# Editing an antibody Fv against a DNA ligase BRCT domain

The target was the BRCT domain of DNA ligase from Synechocystis sp.

Target sequence: TDSGKLKGKTFVLTGTLPNLSRLEAQELIEQSGGKVTSSVSTKTDYVLLGDKPGSKAAKAESLGIKLLSEAEFLQLLEP

Starting Fv, numbered sequentially along each chain: VH: EVQLVQSGAEVKKPGESLKISCKGSGYDSILDSFGWVRQMPGKGLEWMGDILLIFSRAYYSEKFKVQVTISADKSISTAYLQWSSLKASDTAMYYCARIDLPSPPGLAYWGQGTLVTVSS VL: DIVMTQTPLSLSVTPGQPASISCRSSQSLLNYFGKDYLHWYLQKPGQSPQLLIYEASNRFEGVPDRFSGSGSGTDFTLKISRVEAEDVGVYYCMQSRFRQYTFGQGTKVEIK

A model of the two together, with the target as the first chain:
């Protein structure tokens, strides 16, 4: 499976991505072994950040959670 | 090397259908999108829309969304641009360009263009 | 839709002299990570467009260093420090921050 690339990683999505819909990004994360949650916590590995992000971006910054652009996220899925 | 190869020039009459193609090669990722760009004779470049290969989801510029259909066959890395009924005003050069989503978002790779001529 | 406005629309340049092309967008092209989604292309006569500058200021591979891009947000500039005969063609800016992508009107550069 493609599950190994993001195995054990937890993502939060916020804002509007330039190319992917939120559902498409979620599908790619899950197909690669990751999971998506609705709120940022200290257990969150990444926040996938689009345009006009809400309060989740600020919370991620305050907790030191790594922010990914769409391009950086997709680089994690490259062979 | 990355290459986009488009189907050959077309001479058609108004009312006829047409499907032109753009095949990508020289890379092994399917995390890309193919865009279509129109250039009418003597005019500038117009973005028509694109298709995200992995999900086969097409996105259209408002101007073009009822005029054309964008589709793809990801198994052969090919995108298509299709008209059900051509008009003389569809006479133009049509380019495809690859959008490599994991890389910076410039359009680095373009097809050679397909000239479509629609006349009585 | 994001309107991209180029000035001038036509430019006649003596060989060896500099040229400057302006591109203005109706909305900011700067994202949260500090990247400007503005790109410059050259379409030489009879050819497909070719990428010159991506993300406002980065030269694409193989592009001569006489080409440089600058600007951020809504105002961008392409400069050619010394125009050569091979630089003739139509230059376009293009934004990719917002779908659907949009091009400027083009700037035709000629040698006089």

All structures and outcomes here were computational predictions, with nothing measured in a lab.

1. Predicted binding, given heavy F55L/L107I, dropped sharply. Heavy Phe55 had lain against target Glu24, Glu27 and Leu28, while heavy Leu107 had no steady contact. The candidate could not be placed reliably, and the contacts did not explain why such mild edits cost so much.

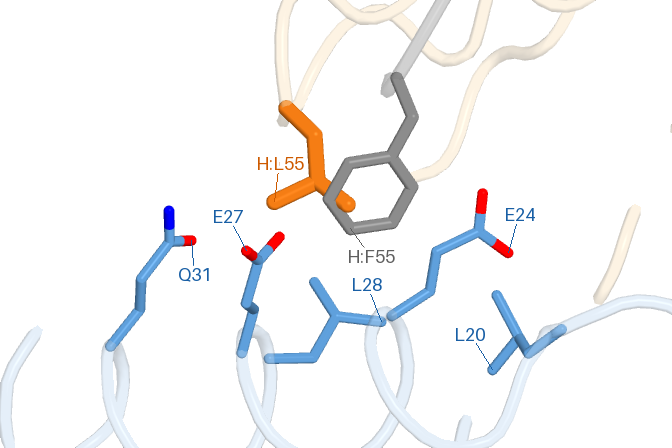
Heavy F55L near target Glu24, Glu27 and Leu28, with the old side chain gray, the new one orange and target residues blue. Throughout, dashed lines are the polar contacts of just the one model drawn; the discussion ignores those that don't recur across predictions.

2. With heavy L101F and light R97S, engagement was predicted to be impaired. Heavy Phe101 kept leucine's contacts with target Asn19 and Leu74, but light Ser97 gave up the salt bridge to target Asp51. Heavy Tyr59 and Pro102 also lost hydrogen bonds, so the cost could have come from either chain.

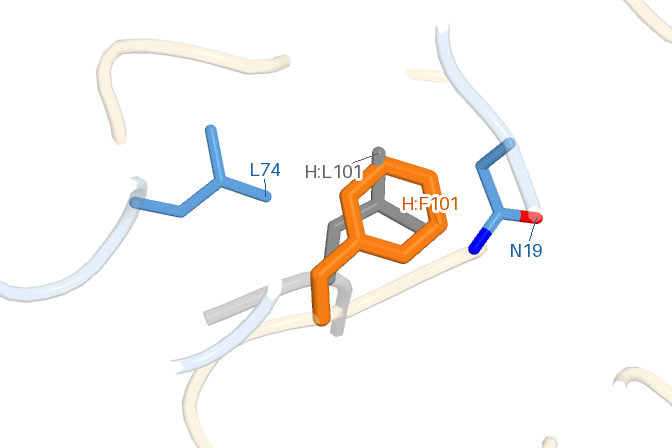
Heavy L101F beside target Asn19 and Leu74.

3. The computed effect of heavy R57H and light Y32K/F33D on affinity was severely detrimental. In CDR-L1, light Tyr32 and Phe33 had covered target Leu49 and Leu67, while heavy Arg57 had paired with target Glu24. No dependable complex emerged, plausibly because charged side chains suited that hydrophobic patch poorly.

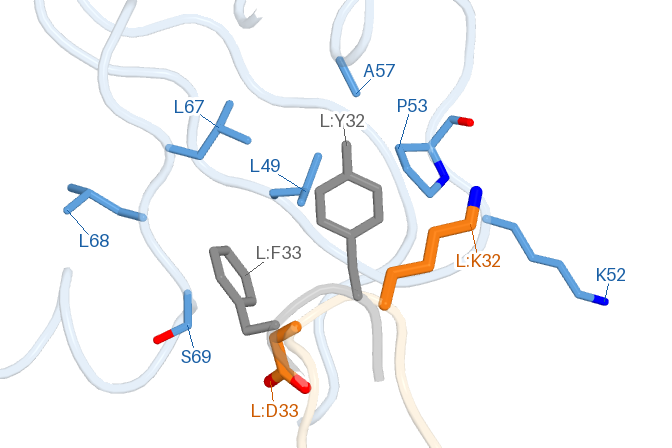
Light Y32K/F33D, overlaid on the earlier pose, near target Leu49, Pro53 and Leu67.

4. Modelled binding fell steeply with heavy F55R/Y59K and light Y32N. The edits removed aromatic rings that had met the target's Glu24 helix, Asn19 backbone and Leu49 patch, respectively. The binding mode became uncertain, and the loss could not be assigned to any one ring.

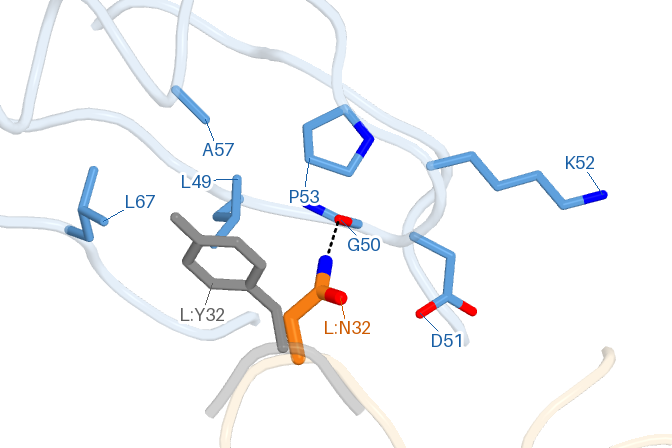
Light Y32N among target Leu49, Pro53, Ala57 and Leu67.

5. When the binder took on heavy L52F and light Y32N, its predicted engagement was badly impaired. Heavy Leu52 had only grazed the target, whereas light Tyr32 had combined hydrophobic packing with a hydrogen bond to target Glu61. Asparagine was probably too short to do both, though there was no trustworthy pose to check.

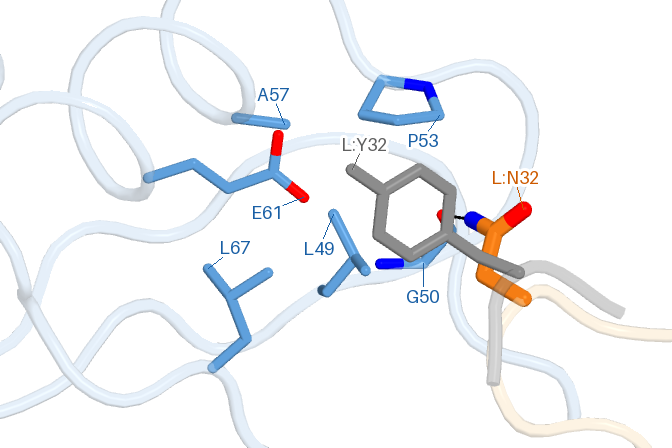
Light Y32N with target Leu49, Pro53, Glu61 and Leu67.

6. The expected effect of heavy F55R/R57Y/L101V and light Y101N was strongly detrimental. Heavy Phe55 and Arg57 had engaged target Glu24, and heavy Leu101 and light Tyr101 had converged on target Asn19. With both regions altered and no settled pose, the causes could not be separated.

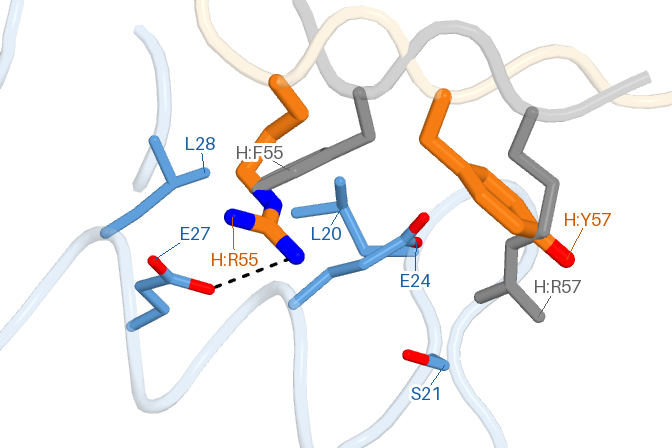
Heavy F55R/R57Y near target Glu24, Glu27 and Leu28.

7. Given heavy S29E and light F33Y/Y37R, predicted binding dropped a long way. Heavy Ser29 had hydrogen-bonded to target Glu78, which a glutamate might repel. Light Tyr33 added a hydroxyl to a ring that had faced target leucines, and light Tyr37 had lacked a steady partner. Without a credible pose, any explanation remained tentative.

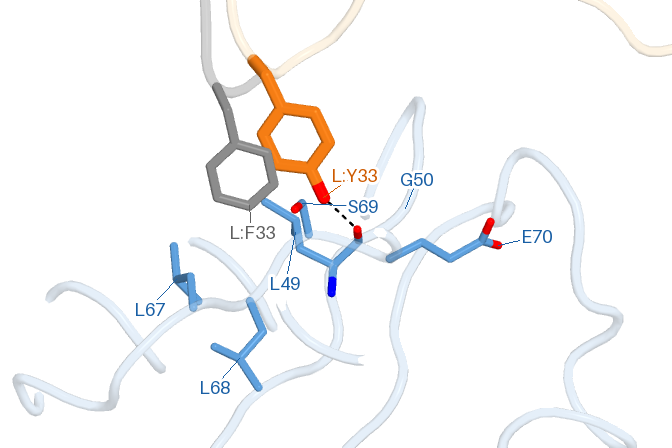
Light F33Y beside target Leu49, Leu67, Leu68 and Ser69.

8. With light R97K/F98Q, engagement was predicted to be enhanced. In CDR-L3, light Lys97 kept the salt bridge to target Asp51 and also packed against it, perhaps a closer fit, while light Gln98 only brushed target Pro18. Heavy Leu31 reached target Leu28 and heavy Arg57 paired with target Glu27, although some hydrogen bonding to target Asn19 was lost. This candidate replaced the start as the working design.

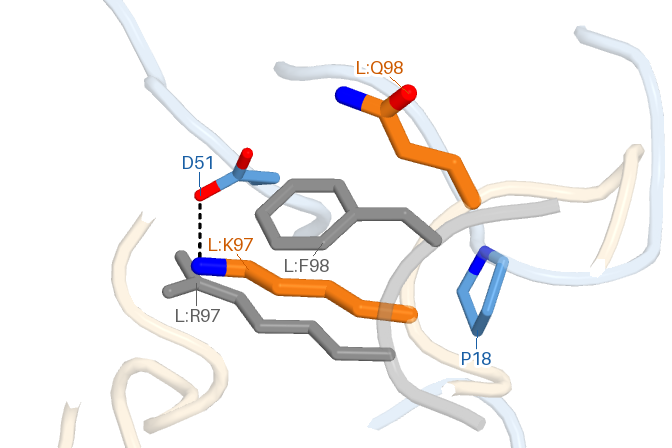
Light R97K/F98Q near target Pro18 and Asp51.

9. The computed effect of heavy S103Y and light K97L/Y101H on affinity was beneficial. Heavy Tyr103 in CDR-H3 lay against target Ala71 and Gln75, where serine had hardly reached. Light Leu97 still packed against target Asp51 without the salt bridge, and light His101 lost tyrosine's hydrogen bond to target Asn19. Added packing may have outweighed these polar losses, and all three edits were carried forward.

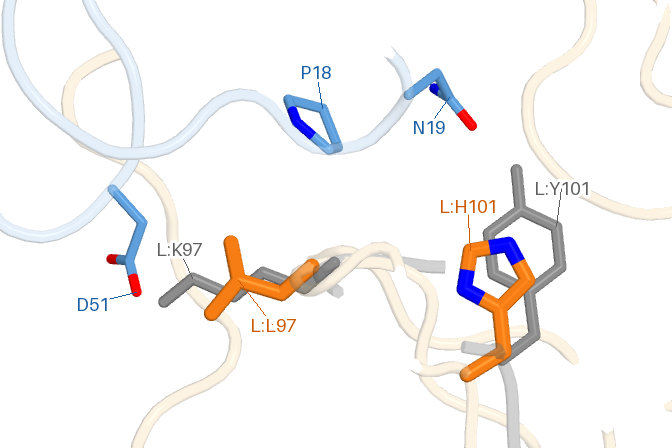
Light K97L/Y101H with target Pro18, Asn19 and Asp51.

10. Predicted binding rose with heavy F55L/R57S and light Y37F. Heavy Leu55 kept phenylalanine's helix contacts, and heavy Ser57 traded a salt bridge to target Glu27 for packing and a hydrogen bond at target Glu24. Light Phe37 rested on target Pro18, as tyrosine had. This became the working design, suggesting that the first candidate's loss involved heavy L107I or the surrounding sequence.

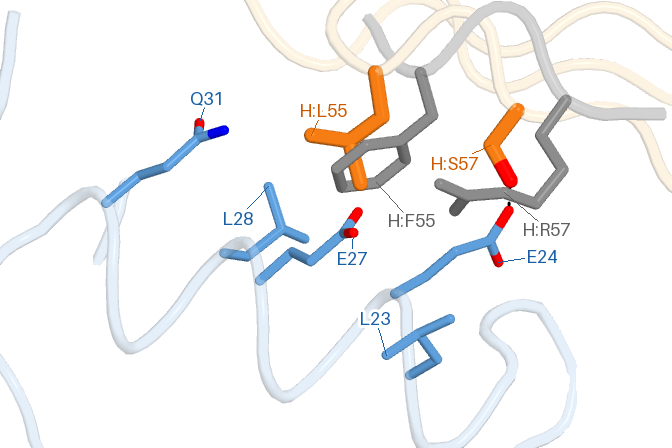
Heavy F55L/R57S near target Glu24, Glu27 and Leu28.

11. On taking heavy L52D/S57T/P102A, the binder was expected to engage far less well. Heavy Pro102 had nestled against target Ala71, Leu74, Gln75 and Glu78, and heavy Ser57 had bonded to target Glu24. No reliable pose remained. Alanine may have loosened CDR-H3, and heavy Asp52 would have brought charge near target Leu20 and Leu28.

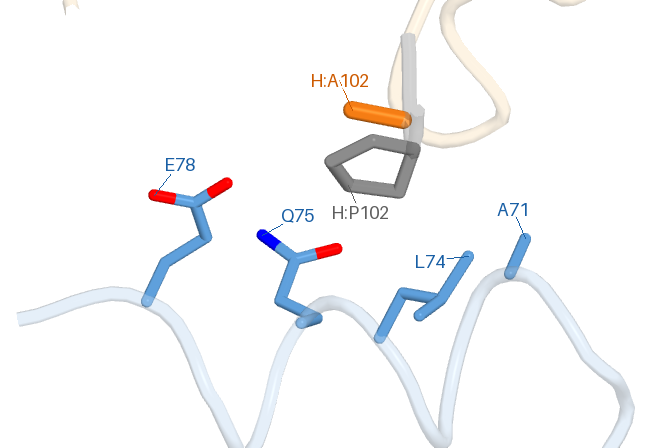
Heavy P102A, overlaid on the earlier pose, with target Ala71, Leu74, Gln75 and Glu78.

12. The predicted effect of heavy S57A/Y103N and light F33V was heavily detrimental. Light Val33 merely grazed target Ser69, losing phenylalanine's packing against target Leu49, Leu67 and Leu68, which suggested that size mattered as well as hydrophobicity. Heavy Ala57 also lost the hydrogen bond to target Glu24, while heavy residue 103, by now marginal, stayed so.

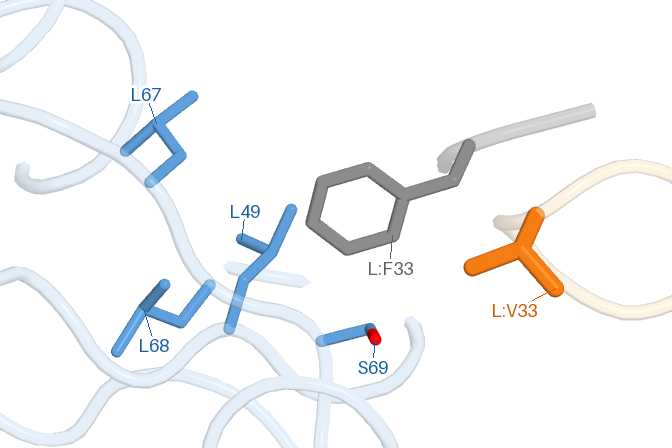
Light F33V beside target Leu49, Leu67, Leu68 and Ser69.

13. Modelled binding, given heavy L52D and light F33D/L97I, fell drastically. Heavy Leu52 and light Phe33 had both faced target leucines, and light Leu97 had leaned on target Asp51. The candidate had no convincing placement, possibly because burying carboxylates against nonpolar surface is costly.

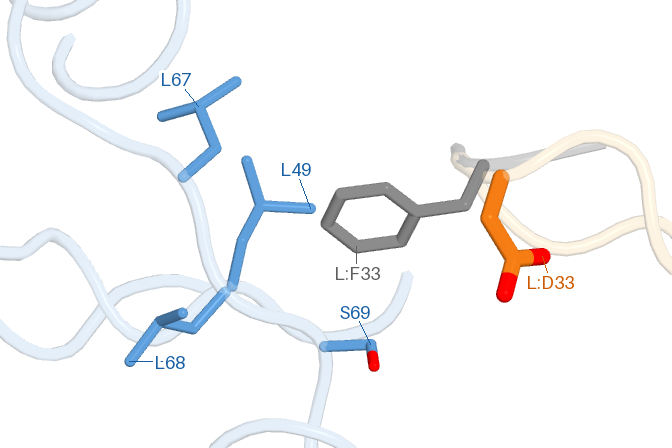
Light F33D, overlaid on the earlier pose, near target Leu49, Leu67 and Leu68.

14. With heavy Y103T/P104T, engagement was predicted to be roughly preserved. Heavy Thr103 skimmed target Gln75 much as tyrosine had, and heavy residue 104 made no steady contact either way. The ring therefore seemed dispensable in this setting, but the working design was left unchanged.

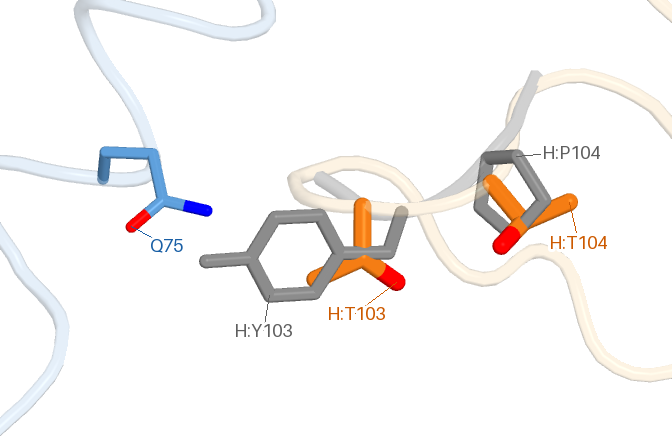
Heavy Y103T/P104T near target Gln75.

15. The expected effect of heavy D28T/L107V and light L38F/F60Y on affinity was beneficial. None of these positions touched the target steadily, before or after. Elsewhere, heavy Leu31 gained packing against target Leu77, and heavy Pro102 and Tyr103 gained hydrogen bonds to target Gln75 and Glu78, respectively. Heavy Ser29 lost its hydrogen bond and heavy Pro102 some packing. The benefit was presumably indirect, perhaps through loop positioning, and the edits were kept.

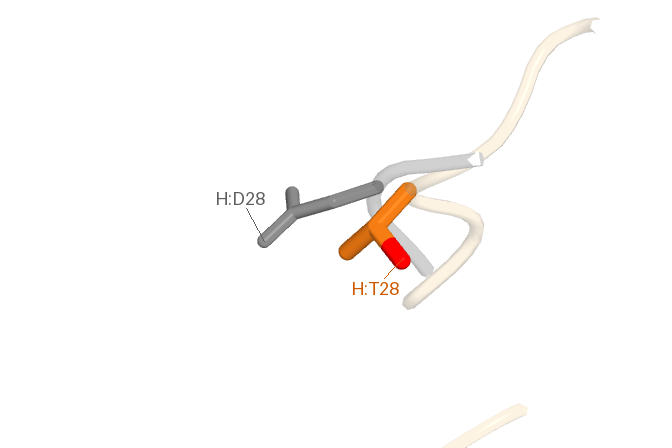
Heavy D28T, with no target residue near enough to be drawn.

16. Predicted binding stayed about level with heavy I54V/S56L and light D36N. Heavy Val54 met target Leu28 as isoleucine had, apparently not needing the extra carbon, and the other positions remained without steady contacts. These edits were not adopted.

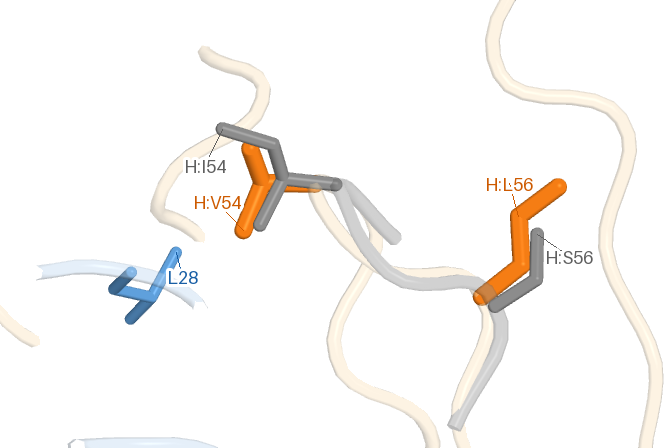
Heavy I54V/S56L beside target Leu28.

The best design was candidate 15, predicted to bind far better than the start. It carried heavy D28T/F55L/R57S/S103Y/L107V and light Y37F/L38F/F60Y/R97L/F98Q/Y101H.

Final sequence: VH: EVQLVQSGAEVKKPGESLKISCKGSGYTSILDSFGWVRQMPGKGLEWMGDILLILSSAYYSEKFKVQVTISADKSISTAYLQWSSLKASDTAMYYCARIDLPYPPGVAYWGQGTLVTVSS VL: DIVMTQTPLSLSVTPGQPASISCRSSQSLLNYFGKDFFHWYLQKPGQSPQLLIYEASNRYEGVPDRFSGSGSGTDFTLKISRVEAEDVGVYYCMQSLQRQHTFGQGTKVEIK

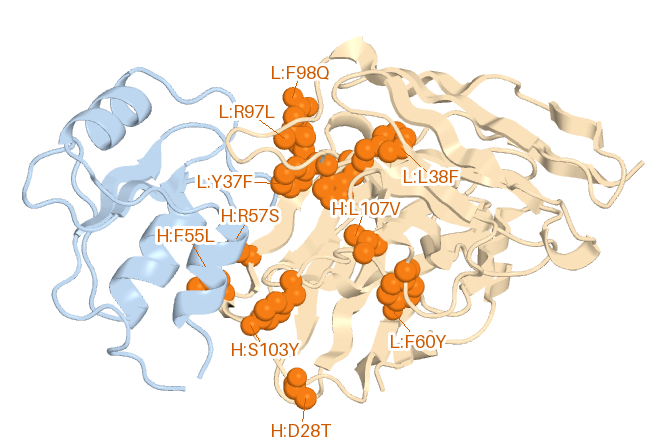
The whole final complex, with the target pale blue, the binder pale orange and side chains that differ from the start as orange spheres.

Against this target, the predictions favored light Tyr32 and Phe33 over the target's Leu49 and Leu67 patch, with the tyrosine hydrogen-bonded to target Glu61. Around target Leu20 and Leu28 they favored aliphatic residues at heavy 52, 54 and 55, with a small hydrogen-bond donor, heavy Ser57, at target Glu24. Heavy Leu31, Leu101 and Pro102 supplied nonpolar packing from target Leu74 to Glu78, while heavy 103 accepted tyrosine or threonine. Light Phe37 met target Pro18, light Arg99 linked target Pro18, Asn19 and Glu24, and light 97 could meet target Asp51 without a charge.

The predictions disfavored candidates that replaced light Tyr32 or Phe33, put aspartate or phenylalanine at heavy 52 or arginine at heavy 55, or altered heavy Leu101 or Pro102. Because every candidate combined edits, each of these preferences remained an inference.